# Substitutions in a minibinder for bacterial tRNA-specific adenosine deaminase

The target was a bacterial tRNA-specific adenosine deaminase.

Target sequence: MNKVKDDIYWMYKAIEQAHKAQEIGEIPVGAVLVVDNKIIAKGWNHSIIDNDPTAHAEIMALRKGGKHLQNYRLLDATLYITLEPCVMCAGAIVHSRVKRVVYGASDLKTGAAGSFIDILQHPGMNHKVEITSGVLGEECSQLLSQFFKMRRAEKKQLKKQKNSPVLVSTEQATKE

Starting minibinder sequence: QSMRERRSEIRKLLLRMLEKLADDRSSPQFRALRRAYRFLLSNPDVSDEELERFAALIIAAEAAEAAQ

Folding the sequences together gives this model.
């Protein structure tokens, strides 16, 4: 018999999605949508590979969740995200009517669940989302910091190679 | 098997075990696996010896779970 899974279990599932993004050079953010103790949708960051500034892990998961439920209102769903949603994703989350958001790492620069600004809990929003923060926060934060550290090291190495035979730079945006 | 591939396999196995043990977070097995996972995240250049140690932790955790 399967036990009822808690937030840590589901956040590990979101971290699996973040590693998929990492494996193809995307910023390692992952998300899963859960209804009735089951994943109904998964998403990881696609912004670079798709040339799409809106292809965040949350957006990918919300779109797939809508298709799965045959409804753009994702009632009774909990969205697990490895990084605090930005303003864009916070708006999408409110529109989707998800019941609850659980996130790992805070995003001091762009986080819209309380860090930079609080969109999800703003009294003017027409849907209130329950928020739980910091679930596996250290792991989620380490994923991001290690990714940007590796990108900076790769950027430095590519500068050294530019002083030799022509190589195409695969430099990706490191500032968000 | 390359080092990169073996590192990826060990990472996936660590995550799988951490998921399985997520409702028993105080257990010695969970704590050891979580420390190993955090070490792997912070150290992209882990040695074969470290990877062997992580594999042994995974095997021990699997054996302990199977005995329940």
């Amino acid at each position: 018999m399967n036990k009822v899974k808690d937030d840590i279990y589901w956040m590990y599932k979101a971290i699996e999605q973040a590693h998929k993004a990492q494996e193809i050079g995307e910023i390692p953010v992952g998300a899963v949508l859960v209804v009735d103790n089951k994943i109904i949708a998964k998403g990881w960051n696609h912004s670079i590979i798709d040339n799409d500034p809106t292809a965040h892990a949350e957006i990918m998961a919300l779109r797939k969740g809508g298709k799965h439920l045959q409804n753009y209102r994702l009632l009774d769903a909990t969205l697990y995200i490895t990084l605090e949603p930005c303003v864009m994703c916070a708006g999408a989350i409110v529109h989707s009517r998800v019941k609850r958001v659980v996130y790992g790492a805070s995003d001091l620069k762009t986080g819209a669940a309380g860090s930079f600004i609080d969109i999800l809990q703003h009294p003017g929003m027409n849907h209130k989302v329950e928020i739980t923060s910091g679930v596996l926060g250290e792991e989620c934060s380490q994923l991001l910091s290690q990714f940007f550290k590796m990108r900076r090291a790769e950027k430095k190495q590519l500068k050294k190679q530019k002083n030799s035979p022509v190589l195409v730079s695969t430099e990706q945006a490191t500032k968000e | 098997q390359s080092m990169r591939e073996r590192r990826s396999e060990i990472r996936k196995l660590l995550l799988r075990m951490l998921e399985k043990l997520a409702d028993d977070r105080s257990s010695p097995q969970f704590r050891a696996l979580r420390r190993a996972y955090r070490f792997l995240l912070s150290n992209p250049d882990v040695s074969d010896e470290e990877l062997e140690r992580f594999a042994a932790l995974i095997i021990a955790a699997e054996a302990a779970e199977a005995a329940q």

All structures and binding effects were computed rather than measured, and may be mistaken.

1. E19D/R38M was predicted to be very harmful relative to the starting design, the first template. Binder Glu19, in helix 1, had lain against target Tyr12 and formed a salt bridge with Lys13, while binder Arg38, in helix 2, had paired with target Glu139. Aspartate has a shorter reach than glutamate and methionine has no charge, but the variant could not be placed reliably on the target, so the cause remained unclear.

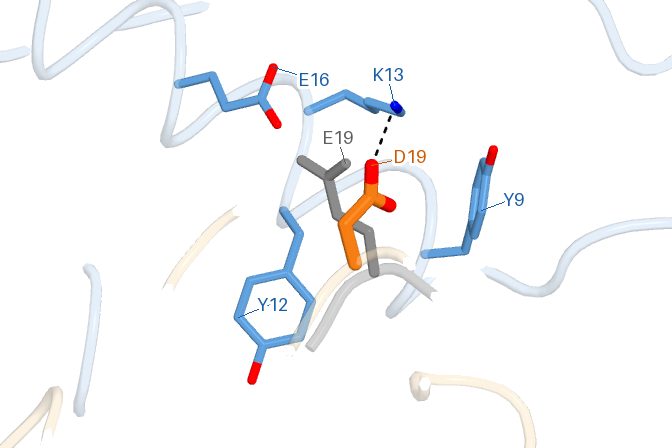
E19D is shown with the old side chain in gray, the new one in orange, and target Tyr9, Tyr12, Lys13 and Glu16 in blue. These views use one predicted model apiece and draw its polar contacts as dashes; the description keeps to bonds found in a majority of the models.

2. With R38L/L41I, both in helix 2, predicted affinity increased greatly. Binder Leu38 gave up the salt bridge to target Glu139 but still rested against it and Glu138. Binder Ile41 kept the contacts with target Gln142 and Leu143, though in this model not Glu139, and binder Arg34 gained a salt bridge to target Glu138. Compact hydrophobic side chains may suit the leucine and the aliphatic stems of the polar residues in this patch, although neither substitution was tested alone. This design became the template.

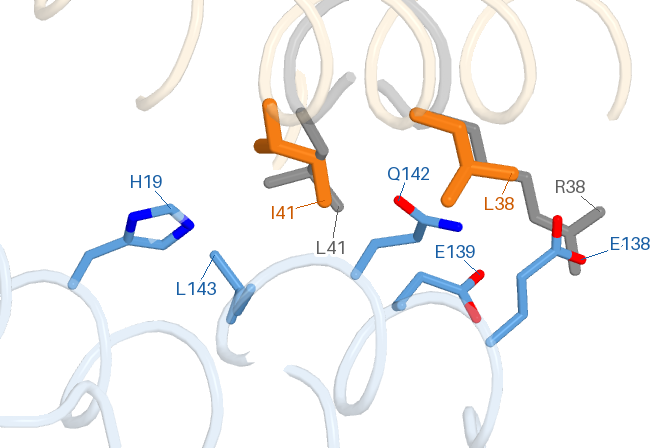
R38L/L41I is shown with target Glu138, Glu139, Gln142 and Leu143.

3. The L15H/I41Y design was predicted to bind far worse than the template. Binder Leu15, in helix 1, had nestled among target Tyr12, Ile15 and Glu16, and binder Ile41 had met target Gln142 and Leu143. A polar ring at the first site or a bulky one at the second may have spoiled the fit, but there was no dependable model of the complex to confirm this.

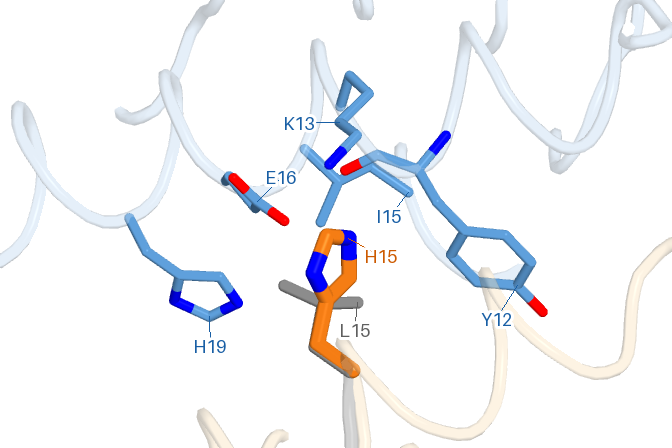
L15H is overlaid on the template's pose, near target Tyr12, Ile15, Glu16 and His19.

4. E19I had a positive predicted effect. Binder Glu19 had formed a salt bridge with target Lys13, but also sat close to the like-charged Glu16. Isoleucine kept the packing against target Tyr9, Tyr12 and Lys13 and added Glu16, while binder Asp23 gained a salt bridge to target Lys5. Relief of repulsion and a broader nonpolar contact probably outweighed the lost charge pair. E19I joined R38L/L41I in the template.

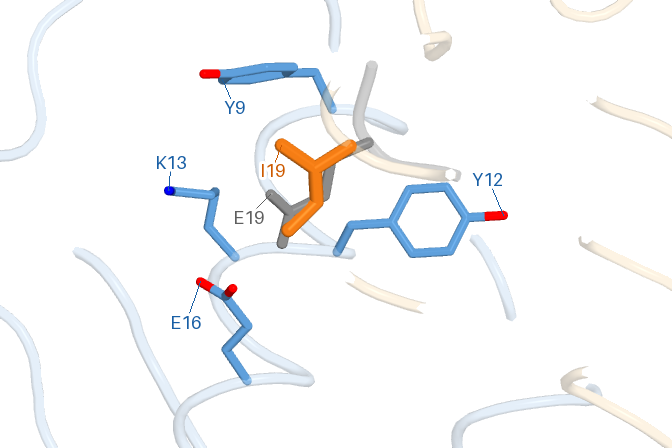
E19I is shown with target Tyr9, Tyr12, Lys13 and Glu16.

5. P44A/S47T left predicted affinity about the same. Both positions lay in a binder loop at the margin of the interface. Residue 44 only grazed target Gln146, whether proline or alanine, and residue 47 made no lasting contact in either form, which probably explained the indifference. The template was kept.

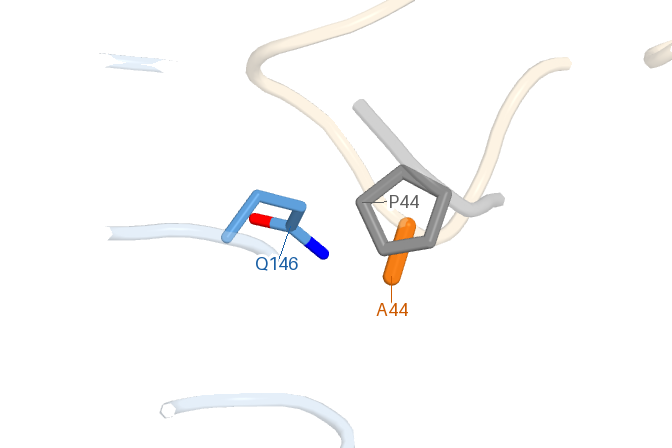
P44A is shown beside target Gln146.

6. With L18E, in helix 1, the modelled interface deteriorated sharply. The new glutamate still lay against target Tyr12, as leucine had, but binder Ala22 lost its contact with target Tyr9. The likely cost was that of drawing a charged group out of water and holding it against an aromatic ring, where a nonpolar side chain had been.

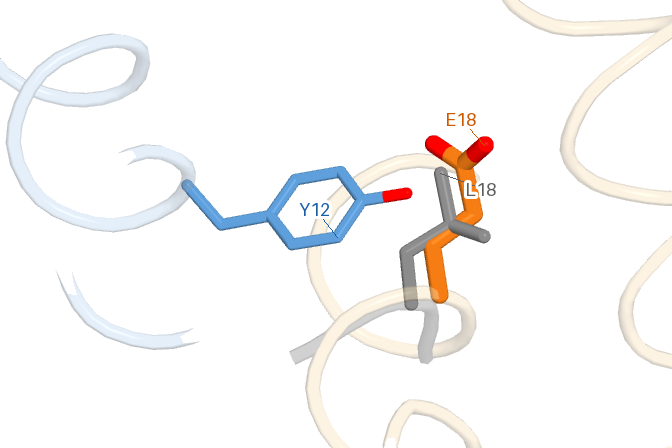
L18E is shown beside target Tyr12.

7. I10V/F30Y was predicted to be harmless, with no clear gain. Binder position 10, in helix 1, had no persistent target contact before or after. In helix 2, binder Tyr30 preserved the phenylalanine's packing against target Tyr12 and added a hydrogen bond to it. That bond may only have replaced one to water. Neither substitution was carried forward.

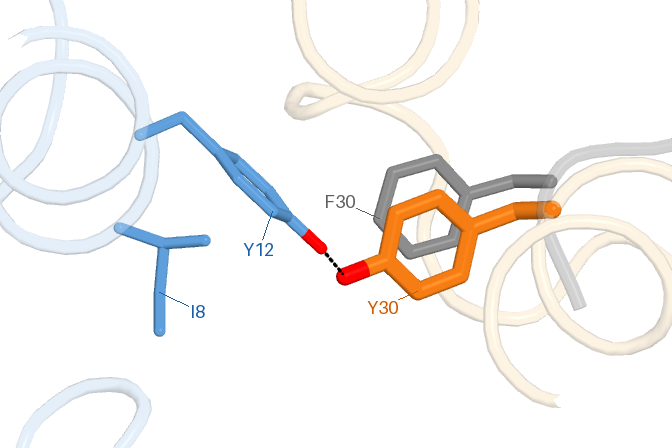
F30Y is shown with target Ile8 and Tyr12.

8. For Y37Q/L38K, in helix 2, the predicted effect was strongly negative. Binder Tyr37 had hydrogen-bonded to target His19 and leaned on Glu139, whereas glutamine only brushed target Tyr12, Ile15 and Glu139. Binder Lys38 retained the leucine's contacts and added a salt bridge to target Glu138, while binder Ile19 lost touch with target Glu16. Loss of the tyrosine was a plausible cause, though the lysine could have contributed despite its new charge pair.

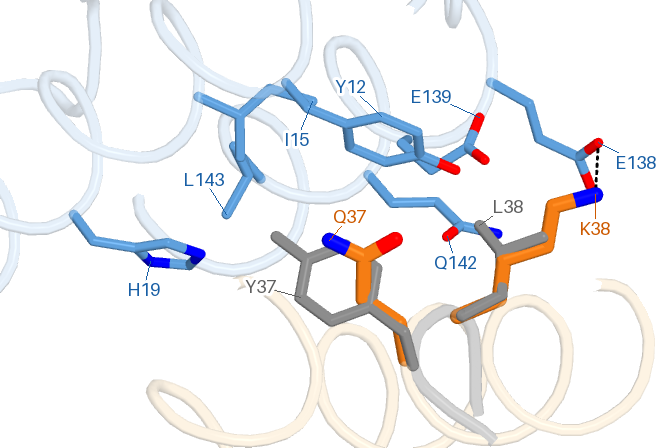
Y37Q/L38K is shown with target Tyr12, Ile15, His19, Glu138 and Glu139.

9. P44A alone had a neutral predicted effect. The binder's loop residue again skimmed target Gln146, and nearby binder Ser42 picked up a packing contact with target Gln142. The rigid proline ring appeared dispensable here, but removing it brought no advantage, and the template stayed as it was.

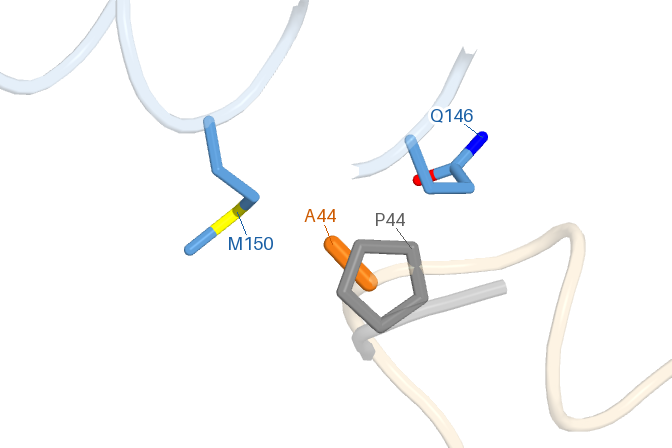
P44A is shown with target Gln146 and Met150.

10. R25F/I41S decreased predicted affinity. At binder loop position 25, phenylalanine still touched target Ile8 but could not replace the arginine's salt bridge to Asp6. Binder Ile41 had covered target Glu139, Gln142 and Leu143, while the small serine scarcely reached Gln142 and Gln146. Binder Ser42 also lost a hydrogen bond to target Gln142, although binder Arg34 gained packing against target Glu139. Either the missing charge pair or the thinner packing could have been responsible.

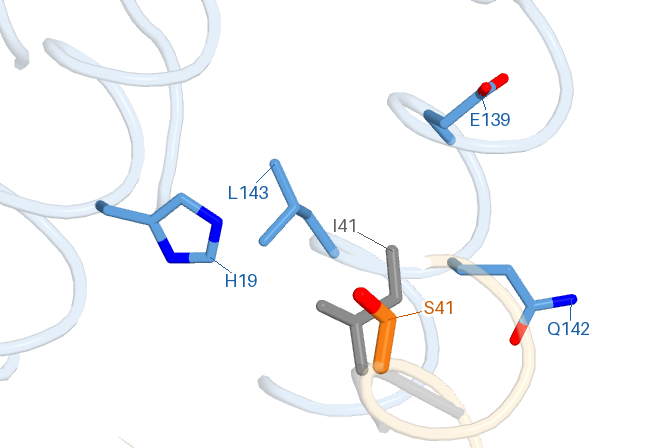
I41S is shown with target Glu139, Gln142 and Leu143.

11. The K12R/R34H design was predicted to bind about as well as the template. In helix 1, binder Arg12 maintained the lysine's salt bridge to target Glu23. In helix 2, binder His34 replaced a salt bridge to target Glu139 with a hydrogen bond, and binder Ser42 gained packing against target Gln142. Both glutamates thus kept a polar partner, which may have been enough. The substitutions were not retained.

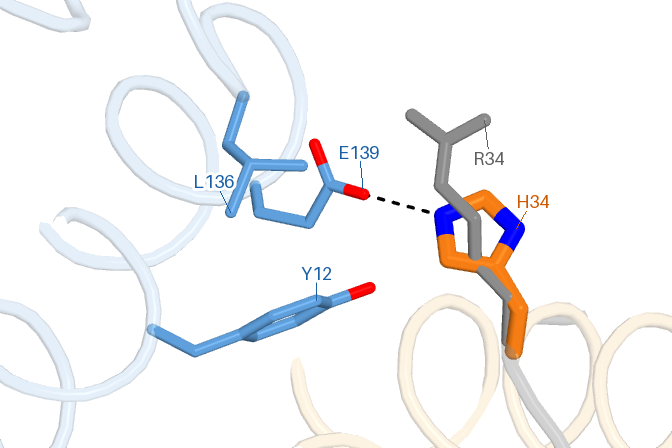
R34H is shown with target Tyr12, Leu136 and Glu139.

12. K12D was predicted to be harmless. Reversing the charge removed the salt bridge from binder Lys12 to target Glu23, and the aspartate found no stable partner. The bridge apparently contributed little, perhaps because binder Arg11 also paired with that glutamate. The template was unchanged.

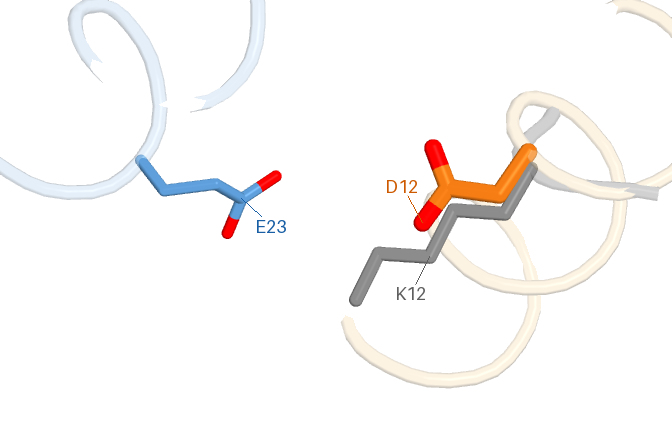
K12D is shown beside target Glu23.

13. R11D/L38M was predicted to be harmful. In helix 1, binder Asp11 still touched target His19 but lacked the arginine's salt bridge to Glu23. Binder Met38 met target Glu138 and Glu139 as leucine had. Elsewhere, binder Leu15 lost target Tyr12, binder Leu15 and Tyr37 gained packing against target His19, and binder Ser42 did so against target Gln142. The charge reversal may have shifted helix 1, but a cost from the more flexible methionine could not be excluded.

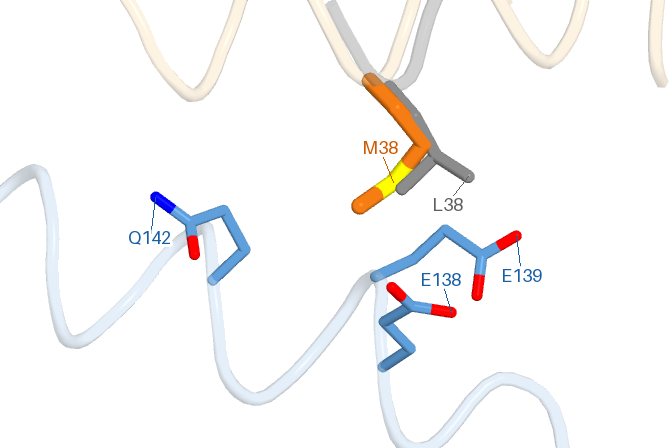
L38M is shown with target Glu138, Glu139 and Gln142.

14. With L15K/L18F, predicted affinity decreased steeply. Both binder leucines had pressed against target Tyr12 from helix 1, with Leu15 also reaching target Ile15 and Glu16. The variant gave no trustworthy bound arrangement, so its contacts were unknown. A charge within this hydrophobic cluster, crowding by the larger ring, or both may have disrupted it.

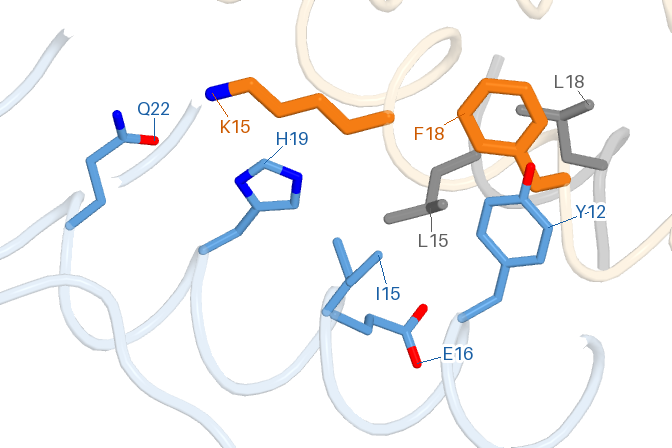
L15K/L18F is shown with target Tyr12, Ile15, Glu16 and His19.

15. Y37E/P44D had a negative predicted effect. Binder Glu37 lost the tyrosine's hydrogen bond to target His19 and its packing against Glu139, and instead put a like charge near that glutamate. In the loop, binder Asp44 made only glancing contact with target Gln146 and Met150, while binder Ser42 in helix 2 gained packing against target Gln142. The contacts pointed toward position 37, although the pair did not isolate it.

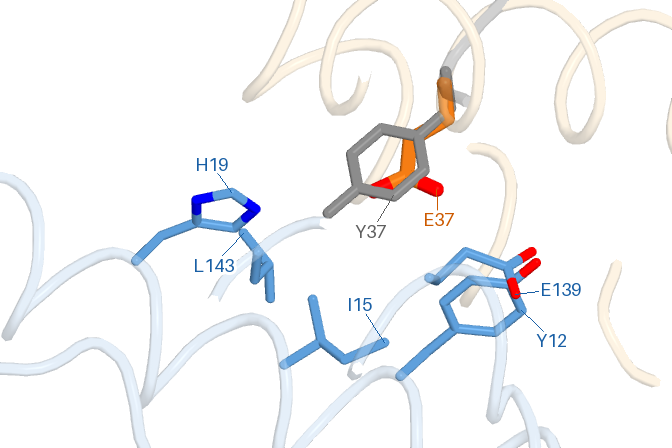
Y37E is shown with target Tyr12, Ile15, His19, Glu139 and Leu143.

16. With R16P/L38Y, the modelled interface deteriorated. Binder position 16 hardly touched target Glu16 in either form. Binder Tyr38 kept the contacts with target Glu138 and Glu139 and added packing and a hydrogen bond to Gln142, against which binder Ser42 also gained packing. These added contacts did not explain the decline. Proline lacks a backbone hydrogen-bond donor and may have destabilized helix 1, though the bulkier tyrosine could also have carried a cost.

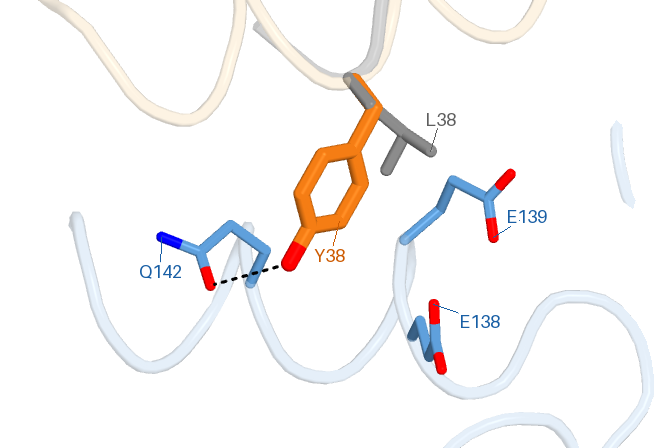
L38Y is shown with target Glu138, Glu139 and Gln142.

The best design overall was design 4, which carried E19I/R38L/L41I and was predicted to bind far better than the starting minibinder, with a confidently modelled interface.

Final sequence: QSMRERRSEIRKLLLRMLIKLADDRSSPQFRALRRAYLFLISNPDVSDEELERFAALIIAAEAAEAAQ

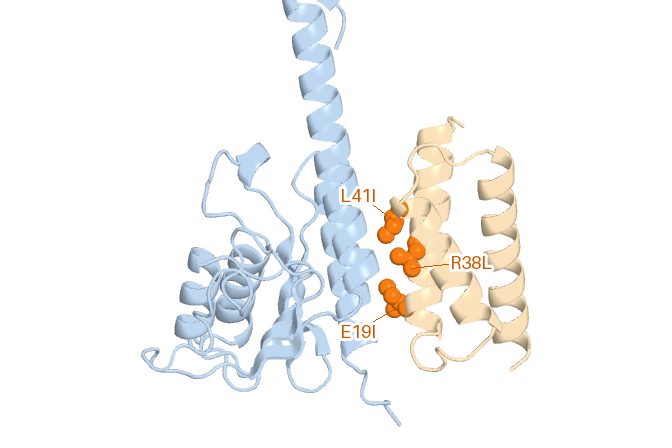
The final complex is shown with the target in pale blue, the binder in pale orange and the E19I/R38L/L41I side chains as orange spheres.

Against this target, the predictions favored nonpolar side chains at two patches. Around target Tyr9, Tyr12, Ile15 and Glu16, these were binder Leu15, Leu18 and Ile19, supported by phenylalanine or tyrosine at position 30. At target Glu138, Glu139, Gln142 and Leu143, they were binder Leu38 and Ile41, selected as a pair. Beside them, the better designs kept binder Tyr37, which spanned target His19 and Glu139.

The predictions also favored designs retaining binder Arg11 and Arg25, opposite target Glu23 and Asp6, although neither was varied alone. Binder positions 10, 12, 34, 44 and 47 tolerated substitutions in at least one design each, and an extra salt bridge or hydrogen bond was no guarantee of higher predicted affinity. The clearest thing to avoid was a negative charge at binder position 18 or 19. Paired substitutions further cautioned against polar or charged residues at 15, glutamine or glutamate at 37, serine or tyrosine at 41, and proline within helix 1.